# Antibody Fv variants against YafQ

The target is the bacterial mRNA interferase YafQ.

Target sequence: MRITDTQATKLFLYITMLLKNEALPKIARDHSLQGEWIDFREFHIGGDTLVIYKTNDQNVYLARVGSHAQLFK

Starting Fv, numbered sequentially along each chain: VH: QVQLVQSGAEVKKPGASVKVSCKASGYTFTEYYMHWVRQAPGQGLEWMGRIDPIDDSTKYAPRLQDRVTMTRDTSTSTVYMELSSLRSEDTAVYYCARPEGITRGRLAYWGQGTTVTVSS VL: DVVMTQSPLSLPVTLGQPASISCKSSQSLVYYYGKTFLNWFQQRPGQSPRRLIYEASNRASGVPDRFSGSGSGTDFTLKISRVEAEDVGVYYCMQYLTSPPTFGQGTRLEIK

Structure prediction before any mutation:
Amino acid sequence: MRITDTQATKLFLYITMLLKNEALPKIARDHSLQGEWIDFREFHIGGDTLVIYKTNDQNVYLARVGSHAQLFK
Amino acid sequence: QVQLVQSGAEVKKPGASVKVSCKASGYTFTEYYMHWVRQAPGQGLEWMGRIDPIDDSTKYAPRLQDRVTMTRDTSTSTVYMELSSLRSEDTAVYYCARPEGITRGRLAYWGQGTTVTVSS
Amino acid sequence: DVVMTQSPLSLPVTLGQPASISCKSSQSLVYYYGKTFLNWFQQRPGQSPRRLIYEASNRASGVPDRFSGSGSGTDFTLKISRVEAEDVGVYYCMQYLTSPPTFGQGTRLEIK
């Protein structure tokens, strides 16, 4: 999957914020997931591209990057 | 062939702890959650929790959260479930179960079950 | 927690006749793209549970086509078109949309 420079910038910014235990900005629409991605969260990096992730005290685990349809359909 | 082979039956006294093992084979151990489900005699199924073997992260049923611990050993492809402060109502068959594919809740493969009896 | 309610709890059936088991959830089990997060399991006497149906209506590999699942939202049905002796056991529905996953209380199918 290809992402734009703007999307890549958001990706690294949001990972950094999560590692610092900071809330993501409203535009990221960060929220918890259900169903097959129970216990995971997602944030959005622009366009129809989102990142499925989970965190613990020390780590951010990035599980998938893709469009909403690619990840949930 | 996916196999989940559990440790043998246990008899325990109230207040003790039990640790049940589940050895996985036939697939890449770290790619799938492992769930634990128990069944008291003559009763239905109760979900206890799950562990992600890749990073040892766990989630437990709220009712058991303060007494259950799940761990794994990636070198032996084995998951462990430990239940402490045992009570007579913990008498049950304990199953490990693995989901299918990337779906985390389609418990497709089940171990043979481990009977734990808690009696005075 | 999402409550899963099965009926009947006991289902005596004549060999060769159809059987139908109901499962109701306290919340909708539908998620993105209409996917419905409900399993059905069979537990034969003395055995571990066996998955029959996933996503409400998809038959698991190796499950005979006399088993079918249907329903959406909060109301679900497992049907056995012609009951065979090997179908004796307890049947459970399970939701896996939200944590914790929860099971129905079970339906015991018996040959009368």

The structures and binding effects described here are computed predictions, not measurements.

## Round 1

The replacements are VH Glu31→Lys + VH Tyr32→Leu + VH Arg106→Phe + VL Tyr32→Arg. Of the original residues, only VL Tyr32 touches YafQ steadily, resting against its His68 and Phe72.

Flag on this set: a predicted affinity gain over the start, making it the incumbent. VL Arg32 keeps that packing, hydrogen-bonds to target His31 and His68, and forms a salt bridge with target Glu42. VH Phe106 adds a backbone hydrogen bond to target Glu36, while VH Thr103, VL Tyr31 and VL Phe37 now reach target Trp37. VH Lys31 and Leu32 make no lasting contact. The new polar bonds plausibly help, but no single replacement can be credited.

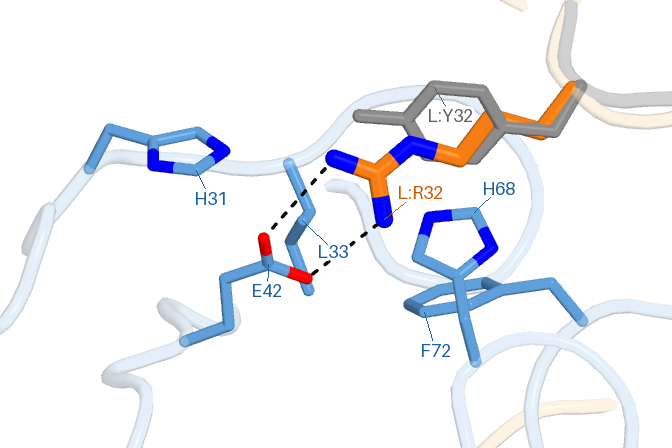
VL Tyr32→Arg, with the old side chain gray, the new one orange, and target His31, Glu42, His68 and Phe72 blue. Each close-up shows one of several predicted models, with close polar atoms joined by dashes; only those that persist from model to model count as bonds in the text.

## Round 2

VL Tyr31→Gln replaces a ring that lies against target Gln34 and Trp37, in a residue hydrogen-bonded to the Gln34 backbone.

Introduced into the incumbent, it is a large setback for predicted binding and is dropped. The variant cannot be placed reliably on YafQ. Glutamine can still hydrogen-bond, so the missing aromatic surface may be the problem.

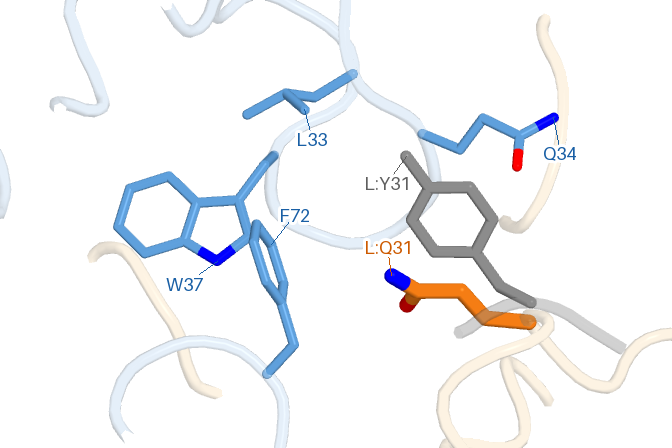
VL Tyr31→Gln beside target Leu33, Gln34, Trp37 and Phe72.

## Round 3

VH Tyr33→Leu puts a shorter, aliphatic side chain where tyrosine meets target Asp39 and Lys54.

Basically, it pushes modelled binding downward, so the incumbent stays. Leucine still touches Asp39 but no longer reaches Lys54, a loss that probably matters because nothing makes up for it.

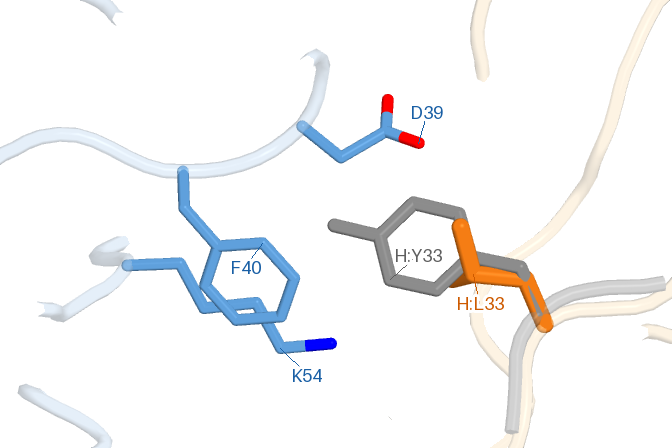
VH Tyr33→Leu with target Asp39, Phe40 and Lys54.

## Round 4

VH Arg50→Phe exchanges a salt-bridge partner of target Asp39 for a neutral ring.

This is expected to weaken the complex and is not kept. Phenylalanine only grazes Asp39, and VH Tyr33, Asp55 and Ile102 lose interactions with target Asp39, Asn56 and Phe40, respectively. The carboxylate apparently prefers a positive partner here.

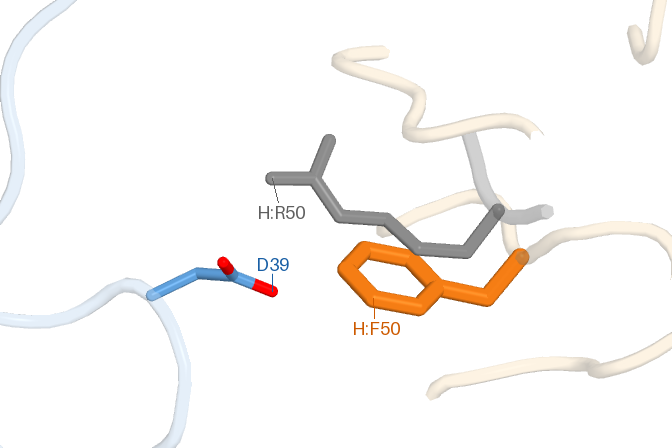
VH Arg50→Phe next to target Asp39.

## Round 5

This round combines VH Asp52→Asn + VH Phe106→Leu + VL Arg32→Leu + VL Tyr33→Asn. VH Asp52 pairs with target Lys54, and the VH Phe106 backbone bonds to target Glu36. VL Arg32 engages target His31, Glu42, His68 and Phe72, while VL Tyr33 covers target His68, Ala69, Phe72 and Lys73.

Assessed together, these replacements are predicted to underperform the incumbent by far, and none is retained. No dependable binding geometry emerges. Removing the partners of Lys54 and Glu42 along with a broad aromatic contact is a plausible cause.

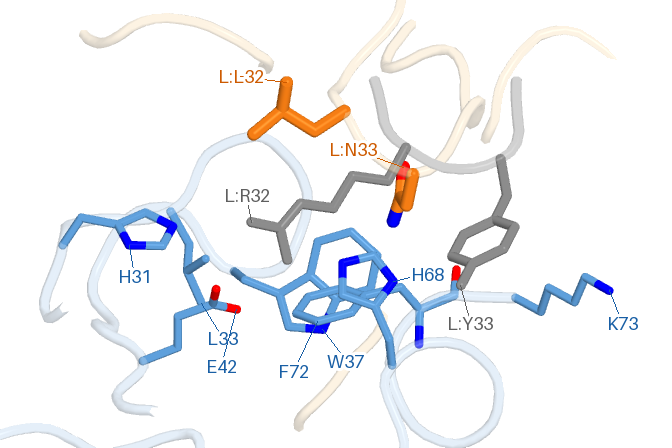
VL Tyr33→Asn + VL Arg32→Leu, laid onto the incumbent's pose, near target His31, Glu42, His68, Phe72 and Lys73.

## Round 6

The set is VH Ile54→Leu + VL Tyr31→Ile + VL Phe37→Trp + VL Leu97→Ile. VH Ile54 touches target Tyr61, and the VL residues line the target loop from Gln34 to Trp37.

Flag on this combination: a large predicted affinity loss, so the incumbent stands. The pose is too uncertain to assign contacts. Given round 2, losing VL Tyr31 could be enough, though the other changes of shape may contribute.

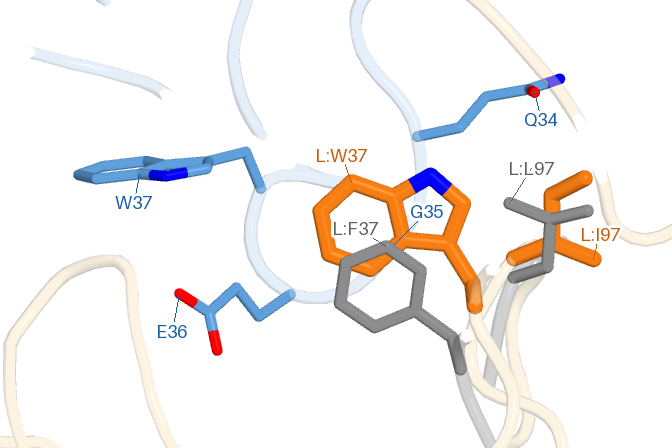
VL Phe37→Trp + VL Leu97→Ile along target Gln34, Gly35, Glu36 and Trp37.

## Round 7

VH Tyr33→Lys places a flexible, positive side chain where the ring contacts target Asp39 and Lys54.

In this binder, it is a roughly neutral change for predicted binding, and tyrosine stays. The new lysine lies against Asp39 alone. Elsewhere, target Lys54 gains a salt bridge from VH Asp55 and a hydrogen bond from VH Ser57, while VL Tyr96 loses its bond to target Glu36. The compensation at Lys54 may explain why lysine fares better than leucine.

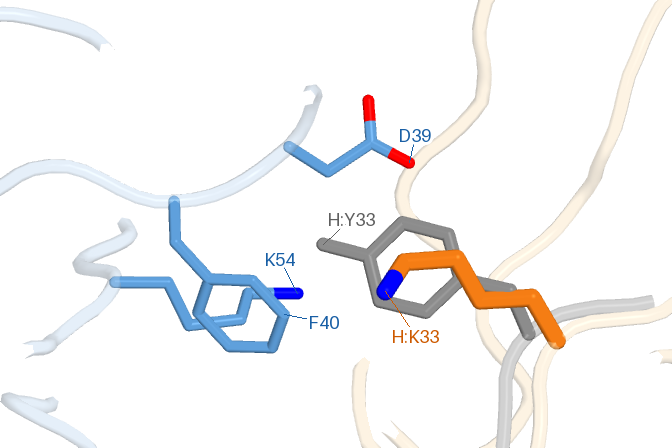
VH Tyr33→Lys with target Asp39, Phe40 and Lys54.

## Round 8

VL Tyr31→Leu substitutes a purely hydrophobic side chain for the tyrosine at target Gln34 and Trp37.

Basically, this pushes computed binding sharply downward, and it is set aside. With no trustworthy pose, the new contacts are unknown. Hydrophobicity alone seems unable to replace tyrosine's flat ring and hydrogen bond.

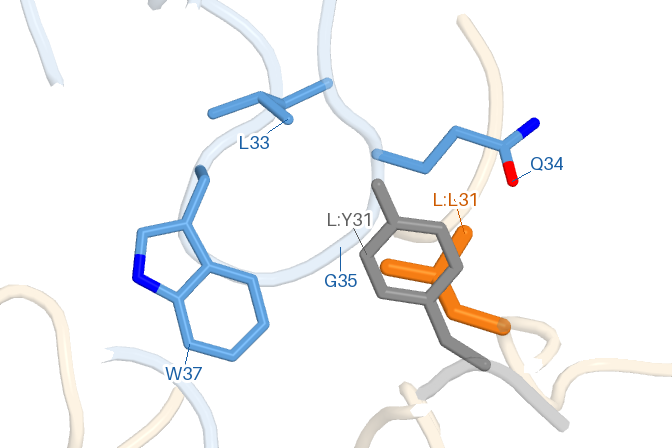
VL Tyr31→Leu, laid onto the incumbent's pose, beside target Leu33, Gln34, Gly35 and Trp37.

## Round 9

VH Thr103→Gly removes a CDR-H3 side chain that rests on target Trp37 and Phe40.

Note that this is expected to strengthen the complex, so the variant becomes the incumbent. Glycine only brushes target Glu36 and Trp37, but the surrounding contacts shift. VH Tyr33 picks up Phe40, VH Ile102 picks up Trp37, and VL Tyr31 reaches target Phe72, while VL Tyr31 and Phe37 both leave Trp37. A smaller, more flexible residue may let these side chains settle more favorably.

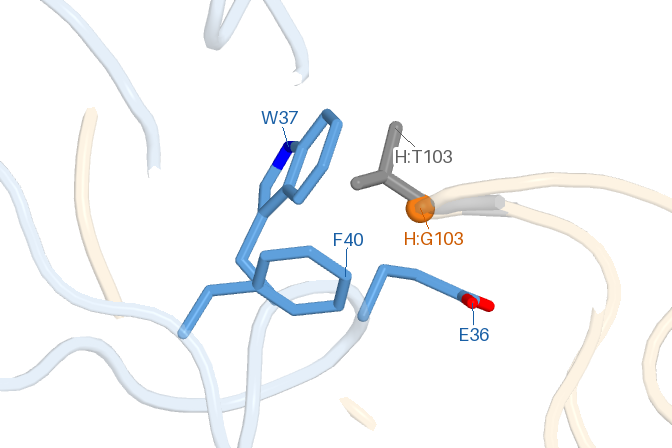
VH Thr103→Gly near target Glu36, Trp37 and Phe40.

## Round 10

The replacements are VH Tyr33→Asn + VH Arg50→Tyr + VH Phe106→Lys + VL Leu97→His. In that order, the old residues contact target Asp39 and Phe40, form a salt bridge with Asp39, bond to Glu36, and engage Gln34 and Gly35.

Assessed as a set, they leave predicted binding far below the incumbent's and are discarded. VH Lys106 gains a salt bridge to Glu36, and VL His97 a hydrogen bond to Gln34. However, VH Asn33 has no stable contact, and VH Tyr50 offers Asp39 a hydrogen bond without a charge. The losses around Asp39 may outweigh the additions.

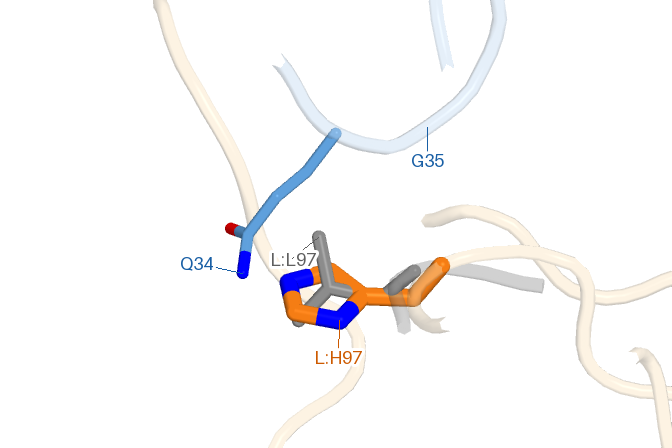
VL Leu97→His beside target Gln34 and Gly35.

## Round 11

VL Ser99→Val enlarges a CDR-L3 residue that only skims target Ile38.

Flag on this replacement: a predicted affinity loss, so serine remains. Valine does pack against Ile38, and the contacts do not explain the decline.

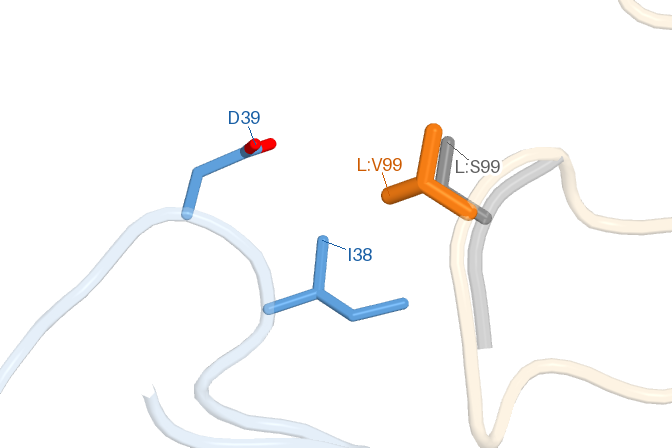
VL Ser99→Val with target Ile38 and Asp39.

## Round 12

VL Tyr31→Asn puts a short amide in place of the tyrosine, which now touches target Gln34 and Phe72 and still bonds to the Gln34 backbone.

Introduced here, it is a major setback for modelled binding and is not adopted. Asparagine hardly reaches Gln34. VL Arg32 loses Phe72, and hydrogen bonds from VL Tyr33 to target Ala69 and VH Arg104 to target Glu36 disappear, although VL Tyr96 gains a backbone bond to target Gly35. The tyrosine probably supports the wider interface.

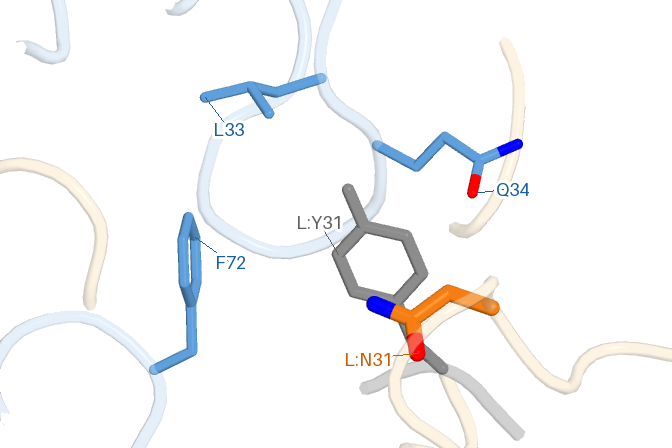
VL Tyr31→Asn near target Leu33, Gln34 and Phe72.

## Round 13

This variant carries VH Arg50→Ser + VH Asp55→Val + VL Arg32→Lys + VL Tyr96→Asn. The original VH residues bond to target Asp39 and Asn56, respectively. VL Arg32 engages target His31, Glu42 and Phe72, and VL Tyr96 meets target Gly35 and Glu36.

Basically, the set pushes predicted binding downward, and the incumbent holds. VL Lys32 retains Glu42 and Phe72 but loses His31, and VL Asn96 bonds to Glu36 without the former packing. VH Val55 rests on target Asn56 and Tyr61, while VH Ser50 scarcely meets Asp39. That lost salt bridge is a likely contributor, as in round 4.

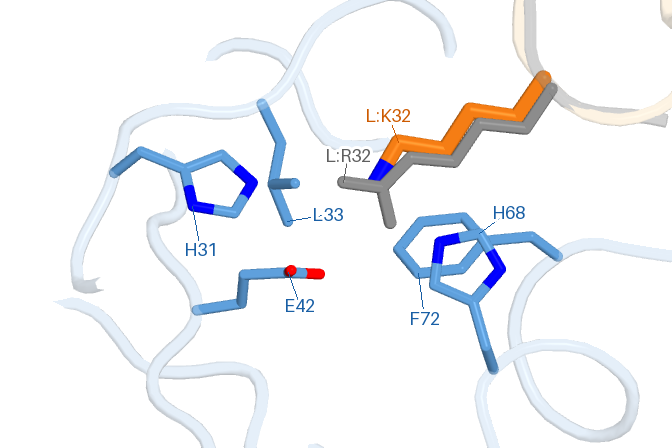
VL Arg32→Lys among target His31, Glu42, His68 and Phe72.

## Round 14

VL Tyr31→Asp brings a negative charge to the position contacting target Gln34 and Phe72.

This is expected to weaken the complex greatly and is rejected. Aspartate makes only glancing contact with Gln34. VL Arg32 loses target Glu42 and Phe72, and VH Arg104 loses its bond to target Glu36, though the VH Ile102 backbone gains one to target Arg64. Neutral replacements also fare badly, so the absent tyrosine probably matters more than the charge.

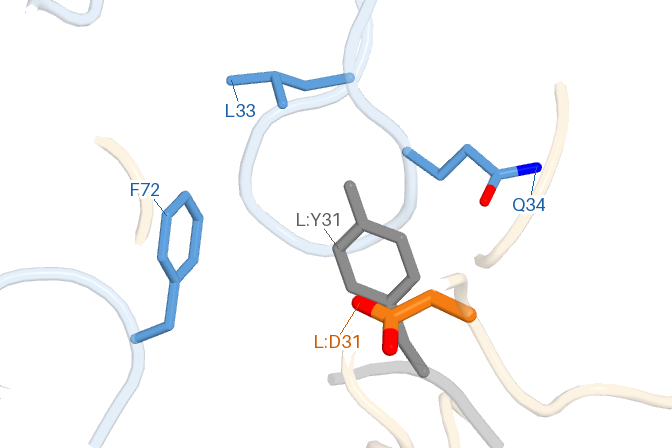
VL Tyr31→Asp near target Leu33, Gln34 and Phe72.

## Round 15

The set is VH Asp55→Asn + VH Gly105→Tyr + VL Arg32→Ser + VL Tyr33→Arg. The original VH residues hydrogen-bond to target Asn56 and Glu36, respectively. The VL pair holds target His31, Glu42 and the helical patch around His68 and Phe72.

Assessed in combination, they are predicted to underperform the incumbent severely and are dropped. VH Tyr105 adds packing against target Glu36 and Ile38, while VH Asn55 touches Asn56 without bonding. The VL pair now reaches only His68, and VL Tyr31 loses Phe72 and its bond to target Gln34. A loosened CDR-L1 is the likely explanation, though the effects cannot be separated.

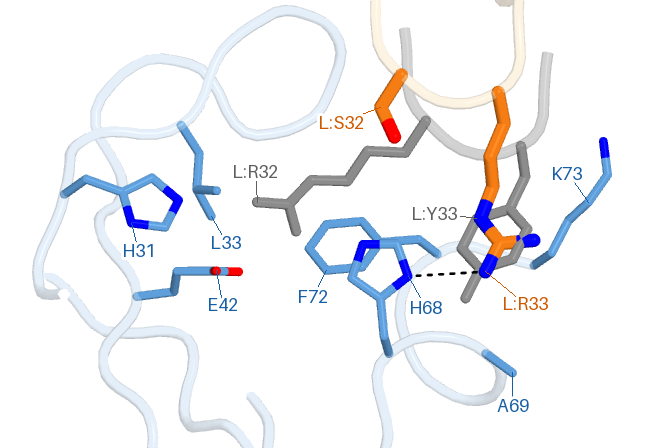
VL Tyr33→Arg + VL Arg32→Ser with target His31, Glu42, His68, Ala69, Phe72 and Lys73.

## The best design

The round 9 incumbent is the overall best, carrying VH Glu31→Lys + VH Tyr32→Leu + VH Thr103→Gly + VH Arg106→Phe + VL Tyr32→Arg. Its predicted binding is far better than the start's, with moderate confidence in the modelled interface.

Final sequence: VH: QVQLVQSGAEVKKPGASVKVSCKASGYTFTKLYMHWVRQAPGQGLEWMGRIDPIDDSTKYAPRLQDRVTMTRDTSTSTVYMELSSLRSEDTAVYYCARPEGIGRGFLAYWGQGTTVTVSS VL: DVVMTQSPLSLPVTLGQPASISCKSSQSLVYRYGKTFLNWFQQRPGQSPRRLIYEASNRASGVPDRFSGSGSGTDFTLKISRVEAEDVGVYYCMQYLTSPPTFGQGTRLEIK

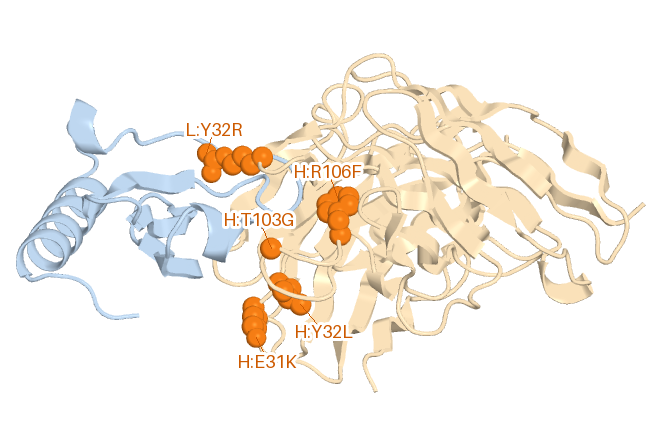
The whole final complex, with YafQ pale blue, the binder pale orange, and side chains that differ from the start as orange spheres.

## What YafQ wants from a binder

The predictions most clearly favor tyrosine at VL 31, against target Gln34. Amide, aliphatic and acidic replacements all fare far worse, and other aromatics are untested. Beside it, they favor VL Arg32 facing target Glu42 and VL Tyr33 over the target's His68–Phe72 patch, though that evidence comes from combined replacements.

In VH, they favor a positive Arg50 opposite target Asp39 and glycine over threonine at 103, with the backbone of VH 104–106 bonding to target Glu36. VH 33 accepts tyrosine or lysine better than leucine. VH Asp52 supplies an acidic partner for target Lys54, but is never varied alone.

The predictions argue against removing these charge pairs, trimming VL Tyr31 or Tyr33, or putting valine at VL 99. An added contact does not by itself mean better predicted binding.